User: The target is OB domain-containing protein, from an unclassified member of the Theionarchaea.
Target sequence: MDKANNPKIYIETEPLQIMERKEVLWEQLKKKGLSDFEIEERIRQKLEEVGGLLTEEGALTIIANELGITEEVEYLRIADLTDGMSNVNIIGRVLGVTEPREFQRSNGSAGAVSNVILADKTGKTALTLWDHEVRLTEQIKRGDILKVVDGITREGKRGVQIYLGRGKVILNPEDDPRIEEIPSLSQLTARPTERKPIADLEEGDKFCEIRATIAKLYNIRFYEACPDCYKRVVFKNNVFYCPHCNKKVDRKRVMIFEAGLDDCTGFIRASFFDRKAEQMLQKSTSEAYYKVKEYLNKGYDVRSAQRQYMNEVHMNLLGQEILVSGDVTYNEYTGLTLNVREIKELDILQECYSVMEELP
Starting binder, the first baseline: MDKESKEYLKYYKEQLEIYKLLSQPGISNNILTQNMAKIMVKRAEMIIEALEKGLKFRALLLMYLQEKDAKKFNKMKERYEKEAKQ

Modelled complex:
């Protein structure tokens, strides 16, 4: 096999026949509507055009490219990279680019090096750029999506690293569906959460994750806030004023919603603030506020109107399972409170693996 | 289908019927219990489907979670139905 062609690693089971690359290309051309005769004729013409410099497989490759057929290319997760791989294709988000460093080699020639730190949801690695390749970093910024095509890997001091070799990079590809699976820069740089049973939560714990049942719902609250600092504003002289920021503001109405979470090891009050409350209720703050106001207009007092709306919420939320993360605080009257940072989607297969890891 | 899978299938079909009953008004008037039971129904249905499709490893994963959660379900039901009566 030509060194420029990707060597295939496959498991052969006897007596199965493994299709050669040219047979795969031939079948692809037939799917496009070409007959065997038409394919043979096109091959003959290509071979004649270049005077014997081209193999039959090479001719098929050219013909396929002209018809828009490309070979399927395997993309790897960063965690799956090992030493000594070739023809490696990955896609990740740029976490950073090191300042180029210049150096002298033992023969006196100048060298340069820079690293691009790439991450996907499985891990991170460094793309090491040498000499003329370092100029690529002039175009690469933190937060970009970078695709490495036909890279090579080597074990370095900090783990497996990628080098271009004959490969290339593609910056911010527009049509790659894999981009949707790459976490945002904020997600990749966020502090990790720790799964804990509720019984193990303590005041001051941060970034705790719990899986629990919504066992109790408390009343909903609203207040008028400064959109910058979220502190309560005052209304004076026909304007909203933030005393903390010392300025006039276009106030923001903030919704606060609290629930009791129970995972059988314990019970904790959880506070859902602003966007998290909206996410739990699947309603905007305005929609919820005016739903309560509809009950007020029917003659309910404030507490009764809030209770009527919460009865609707009870039917849909009590007994539901949630996965949340947040920080633990203590209140003398209510005890420990989880201040929710993130409401996570519950992936049932991931939970199955988590339960299996708990086995002795 | 092997013998072990047939035994699991029988067990989870019986469990499914129990949780279907608990998900309905009349057996429990507690909305928390009813909604928790609906979750257990859906997971039992996933187990049954996996077994019928021959996806034995997926079924075993789901069965282990389901049985651990069944213990939680019983504790939660007892705790919160007792509170409702007080």
Every structure and outcome we discuss is computed: nobody has made or tested any of these binders, and the binding effects are predictions. Could N35A weaken the interaction with the target?

Model: Yes, it likely weakens it, and by a large margin. Asn35 sits on the binder's helix 2. In the baseline its side chain hydrogen-bonds to the backbone of the target's Met315 and Leu318, and it also packs against the target's Gly319. Ala35 still rests on Gly319, but a methyl group cannot hydrogen-bond, so both of those bonds go. Two neighbors on the binder lose contacts as well: Met36 with Gly319, and Arg43 with the target's Ile348. The likely reason for the drop is the lost polar anchoring. The baseline keeps Asn35.

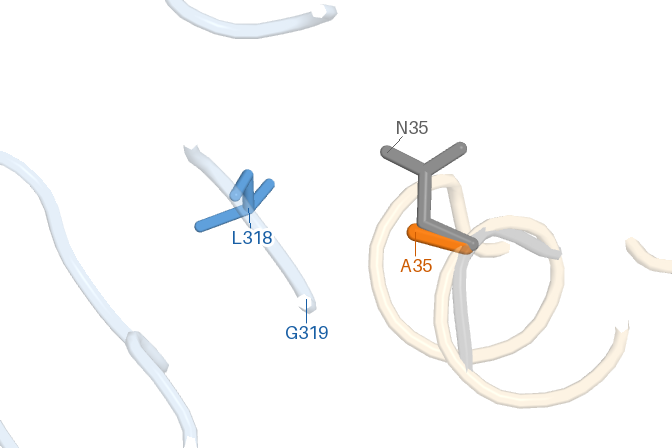
N35A on the binder, with the old side chain in gray, the new one in orange and the target's Leu318 and Gly319 in blue; the old binder is laid onto the new pose. The close-ups each come from a single predicted structure, whose polar contacts are dashed; the text counts only contacts that most of the models share.

User: True or false: the L60V variant binds the target less tightly than the baseline does.

Model: True, it is predicted to bind far less tightly. Leu60 is on the binder's helix 3 and has no steady contact with the target, so no lost contact accounts for this. With Val60, the binder can no longer be placed on the target with any confidence. One possibility is that Leu60 supports the binder's own fold, since valine is smaller and less at home in a helix, but the contacts cannot confirm that. Leu60 stays.

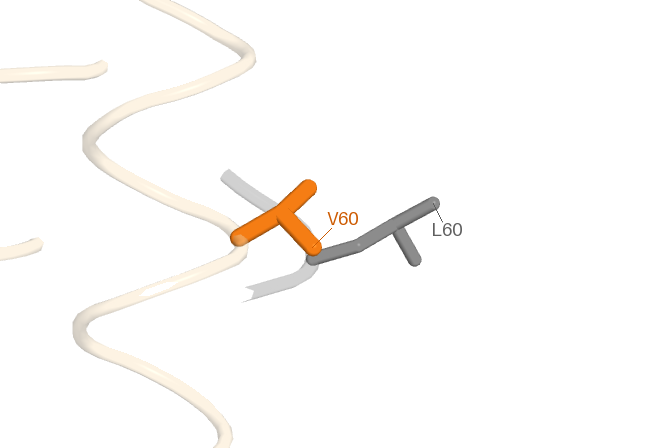
L60V on the binder's helix 3; no target residue is close enough to be drawn.

User: Tell me whether Q66F leaves the binder binding the target better or worse than the baseline.

Model: Better, by prediction. Position 66 is also on helix 3, and neither the old glutamine nor the new phenylalanine touches the target steadily. What changes is nearby: the binder's Arg58 and Leu62 now both pack on the target's Leu349. The substitution may act indirectly, through the binder itself, but the contacts don't show how. Q66F is carried forward into the baseline.

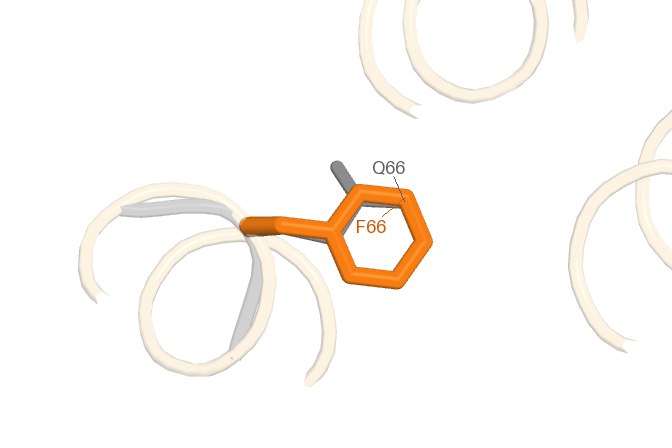
Q66F on the binder's helix 3; no target residue is close enough to be drawn.

User: With Phe66 in place, could R58W, L62F and K72Y together weaken the interaction with the target?

Model: Unlikely; predicted binding stays similar. All three positions are on helix 3. Trp58 keeps Arg58's contact with the target's Leu349, and Phe62 keeps Leu62's contact there while adding Cys352. Lys72 starts out near the target's Arg211, a like charge, and packs on Cys264. Tyr72 instead hydrogen-bonds to Thr213 and to the backbone of Thr213 and Asp262, and packs on Asp263 and Cys264.

Elsewhere, the binder's Arg43 loses Ile348 and its Tyr64 loses Val355. Those losses may offset the gains, though a combined design cannot show what each substitution contributes. None of the three is carried forward.

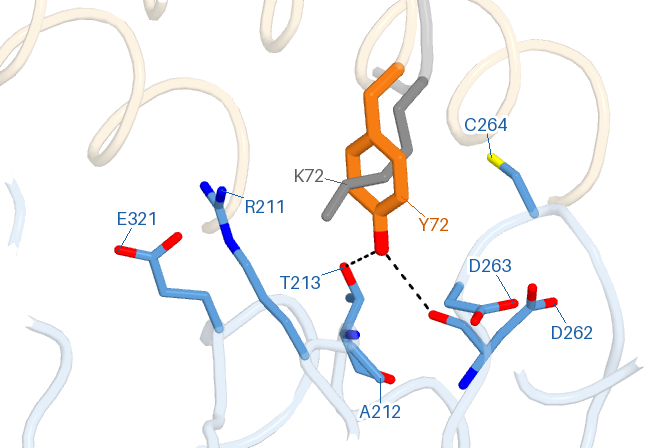
K72Y on the binder, beside the target's Arg211, Thr213, Asp262, Asp263 and Cys264.

User: True or false: the N35R, F57Y, L61F variant binds the target less tightly than the baseline does.

Model: True; the predicted loss is large, and the binder no longer settles into a trustworthy position. In the baseline, Asn35 makes its two hydrogen bonds to the target's backbone, Phe57 only grazes the target's Tyr353, and Leu61 packs on Cys352, Tyr353 and Met356. Arg35 is much larger than asparagine and charged, and Phe61 is bulkier than leucine, so crowding is a plausible cause. The three changes come together, so the blame cannot be divided. The baseline is unchanged.

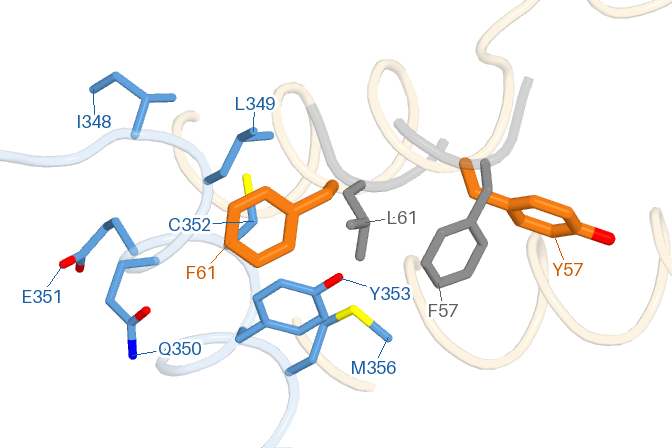
L61F and F57Y on the binder, near the target's Cys352, Tyr353 and Met356; the variant is laid onto the earlier design's pose.

User: Tell me whether I31M, D69S and R79K together leave the binder binding the target better or worse than the baseline.

Model: Worse, by a wide predicted margin, and again without a reliable placement on the target. Ile31, on helix 2, packs on the target's Met315 and Leu318. On helix 3, Asp69 forms a salt bridge with the target's Arg211, and Arg79 forms one with the target's Asp262.

Lysine keeps the positive charge at 79 and methionine keeps position 31 greasy, but serine has no charge to pair with Arg211. That makes D69S a reasonable suspect, though not a proven one. All three original residues stay.

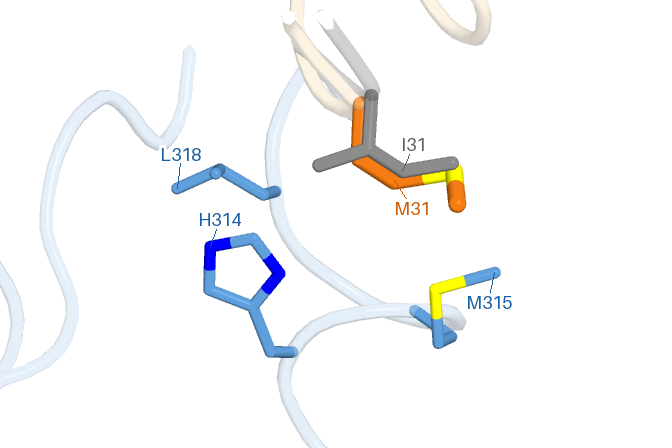
I31M on the binder, near the target's His314, Met315 and Leu318; the variant is laid onto the earlier design's pose.

User: Could L32I, Y64L and K75I together weaken the interaction with the target?

Model: Unlikely; together they are predicted to strengthen it. On helix 2, Ile32 keeps Leu32's packing on the target's Ala215 and Leu318 and adds Gly319. On helix 3, Leu64 holds Met356 and Leu359 but gives up the contact Tyr64 had with Val355. Lys75 merely brushes the target's Cys264, whereas Ile75 packs against it.

The gain may come from greasy side chains suiting these mostly nonpolar patches, but nothing here separates the three. All are carried forward, so the baseline now has Ile32, Leu64, Phe66 and Ile75.

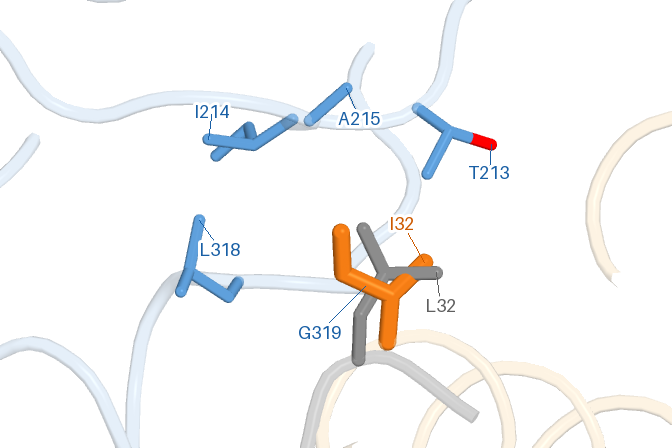
L32I on the binder, against the target's Ala215, Leu318 and Gly319.

User: True or false: the M46Y variant binds the target less tightly than this new baseline does.

Model: False; predicted binding is roughly equal. Met46 lies on helix 2 and packs on a single target residue, Ile348. Tyr46 touches that isoleucine only lightly. Losing most of one contact seems to cost little here, which suggests that position 46 is a minor contributor. Met46 remains in the baseline.

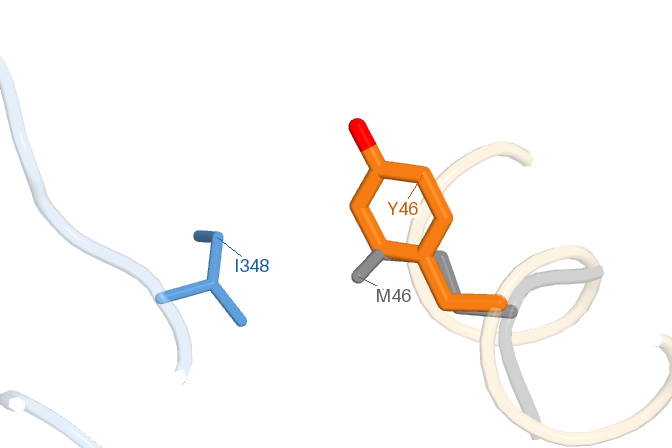
M46Y on the binder, beside the target's Ile348.

User: Tell me whether L65V leaves the binder binding the target better or worse than the baseline.

Model: Worse, by prediction, though not drastically. Leu65 is on helix 3 and packs on the target's Glu351 and Cys352. Val65 keeps both and even adds Ile348, so its own contacts don't explain the result. The losses are next door, where the binder's Leu64 lets go of both Met356 and Leu359. The smaller valine may let the helix sit a little differently, at its neighbor's expense. Leu65 stays.

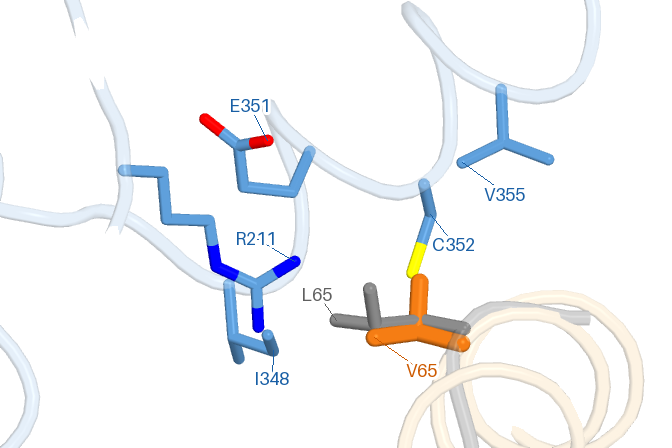
L65V on the binder, near the target's Ile348, Glu351 and Cys352.

User: Could I32Q, M36Q and I39N together weaken the interaction with the target?

Model: Yes, they likely weaken it greatly. All three are on helix 2. Gln32 still lies against the target's Ala215, Leu318 and Gly319, and Gln36 against Thr213 and Gly319, just as Ile32 and Met36 do. Asn39 only skims Glu321, where Ile39 packs on both Gln320 and Glu321.

Further off, the binder's Tyr80 loses Ala215 and its hydrogen bond to Asp262. A few new contacts form, such as the binder's Ile31 with His314, without rescuing the design. A likely reason is that burying polar side chains against a greasy surface is costly even when the contacts survive. The baseline keeps its nonpolar trio.

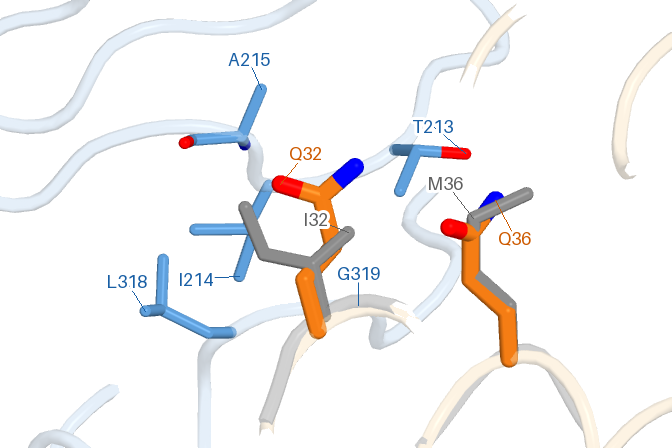
I32Q and M36Q on the binder, against the target's Thr213, Ala215, Leu318 and Gly319; the old binder is laid onto the new pose.

User: True or false: the R43V, K68T, Y80F variant binds the target less tightly than the baseline does.

Model: True, and the predicted drop is large. Arg43, on helix 2, forms a salt bridge with the target's Glu321 and packs on Ile348; Val43 keeps only the packing. On helix 3, Lys68 pairs with the target's Glu358 and packs on Val355, while Thr68 just grazes Val355. Tyr80 hydrogen-bonds to the target's Asp262 and packs on Ala215, and Phe80 keeps only Ala215.

Each substitution removes a polar or charged partner for an acidic target residue, which probably explains the loss as a group. None is adopted.

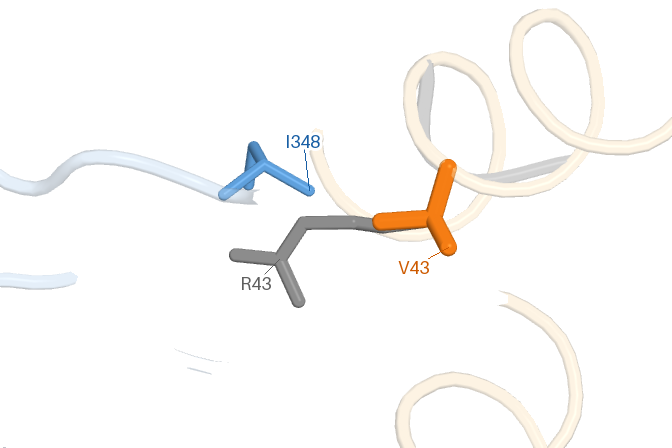
R43V on the binder, beside the target's Ile348; the old binder is laid onto the new pose.

User: Tell me whether N35M, L62I and M76H together leave the binder binding the target better or worse than the baseline.

Model: Much worse, by prediction. Met35 packs on the target's Leu318 and Gly319 but cannot replace Asn35's hydrogen bonds to the backbone of Met315 and Leu318. Position 62 makes only light contact before and after. At 76, on helix 3, Met76 packs on Thr213, Asp262 and Cys264, while His76 keeps only Cys264.

The result fits N35A, where losing the same hydrogen bonds was costly by itself, but M76H may contribute too. The baseline stands.

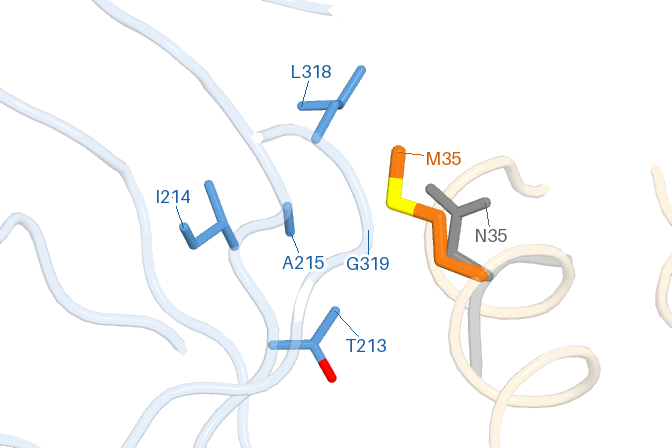
N35M on the binder, against the target's Leu318 and Gly319; the old binder is laid onto the new pose.

User: Could I39A, R43L and M76F together weaken the interaction with the target?

Model: Yes, a plain weakening is predicted. Ala39 is too short to keep Ile39's packing on the target's Gln320 and Glu321. Leu43 loses the salt bridge with Glu321 and barely reaches Ile348. Phe76, by contrast, holds all three of Met76's contacts: Thr213, Asp262 and Cys264.

The binder's Lys72 picks up a salt bridge with Glu321, which may soften the loss. The contacts point toward positions 39 and 43 rather than 76, but that is an inference from a combined design. No change is kept.

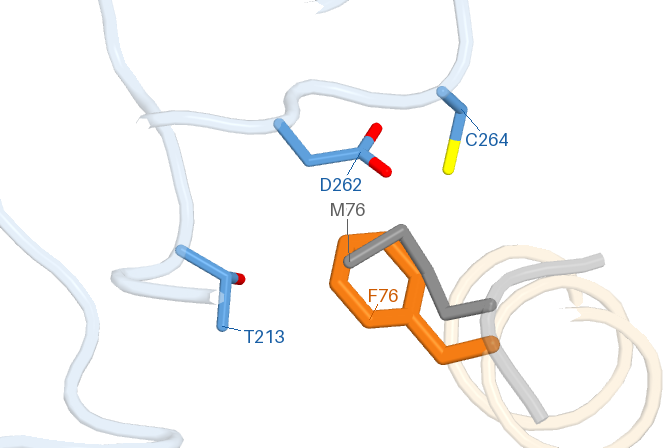
M76F on the binder, packed near the target's Thr213, Asp262 and Cys264.

User: True or false: the R43I, D69G, Y80M variant binds the target less tightly than the baseline does.

Model: True; it is predicted to bind far less tightly. None of the three new side chains touches the target steadily. Gone are Arg43's salt bridge with Glu321, Asp69's with Arg211, and Tyr80's hydrogen bond to Asp262. The binder's Met76 also loses Thr213 and Cys264. Lys72 again gains a salt bridge with Glu321, which evidently isn't enough. Losing so many polar partners at once is the likely cause, with no way to rank them. The baseline is unchanged.

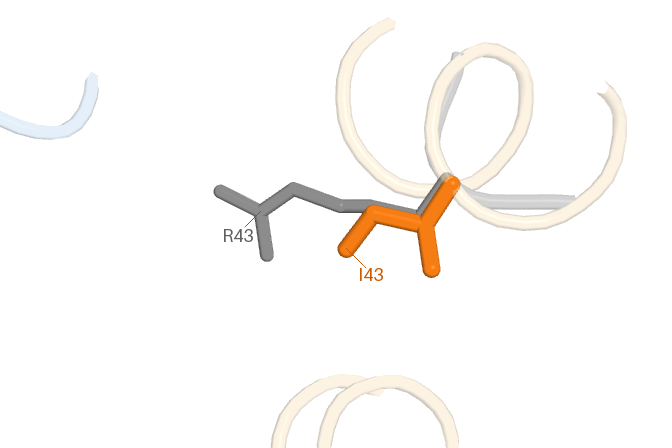
R43I on the binder, with the old binder laid onto the new pose; no target residue is close enough to be drawn.

User: Tell me whether L64I leaves the binder binding the target better or worse than the baseline.

Model: Neither; predicted binding looks about equal. Leu64 packs on the target's Met356 and Leu359. Ile64 keeps Leu359 and exchanges Met356 for Val355. Both side chains are greasy and similar in size, so an even trade is unsurprising. Leu64 stays in the baseline.

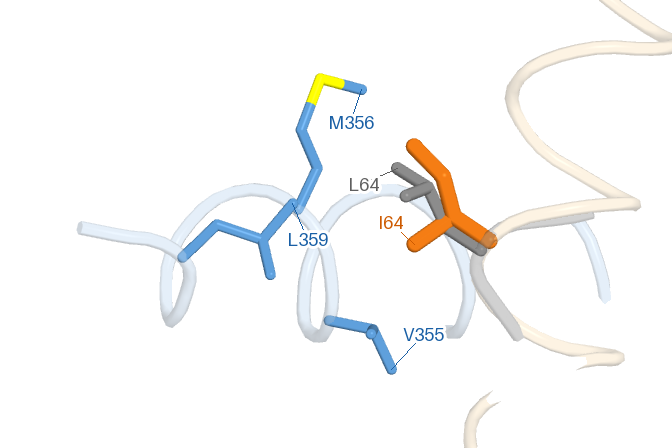
L64I on the binder, near the target's Val355, Met356 and Leu359.

User: Which design is the overall best, then?

Model: The one carrying Q66F, L32I, Y64L and K75I. It is predicted to bind better than the starting binder.
Final sequence: MDKESKEYLKYYKEQLEIYKLLSQPGISNNIITQNMAKIMVKRAEMIIEALEKGLKFRALLLMLLFEKDAKKFNIMKERYEKEAKQ

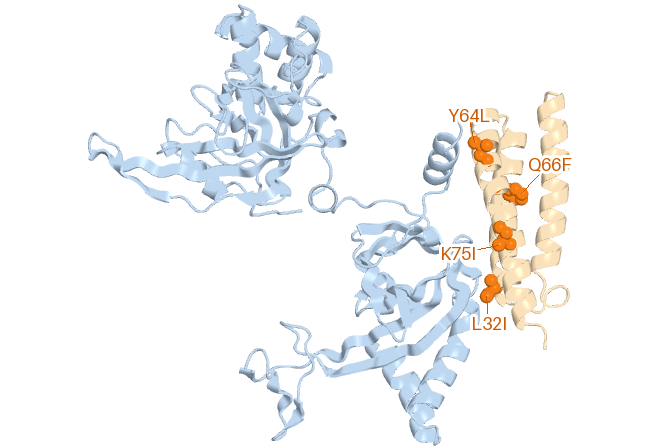
The whole final complex, with the target in pale blue, the binder in pale orange, and the side chains that differ from the start as orange spheres.

User: What does this target want from a binder?

Model: The predictions favor two helices that combine greasy packing with well-placed polar groups. The clearest single position is 35: asparagine reaches the backbone of the target's Met315 and Leu318, and alanine alone costs a great deal. Arginine and methionine also appear only in much weaker designs.

Around it, positions 31, 32, 36 and 39 favor nonpolar side chains against the target's Ala215, Leu318 and Gly319 and their neighbors. Avoid polar replacements at 32, 36 and 39, though these were only tried together.

On helix 3, keep Leu65, because valine alone is predicted to be worse. Position 64 accepts leucine or isoleucine against Met356 and Leu359. Isoleucine at 75 suits Cys264, but its share of the gain is unknown. Methionine at 76 packs well, and phenylalanine keeps the same contacts.

Charge matching matters too. Favor Arg43 for the target's Glu321, Lys68 for Glu358, Asp69 for Arg211, and Arg79 with Tyr80 for Asp262. Designs that remove these partners are all predicted to be weaker, but always in combination, so their individual weights remain open.

Finally, don't ignore residues that never touch the target. L60V is predicted to be very harmful and Q66F helpful, and contacts alone explain neither.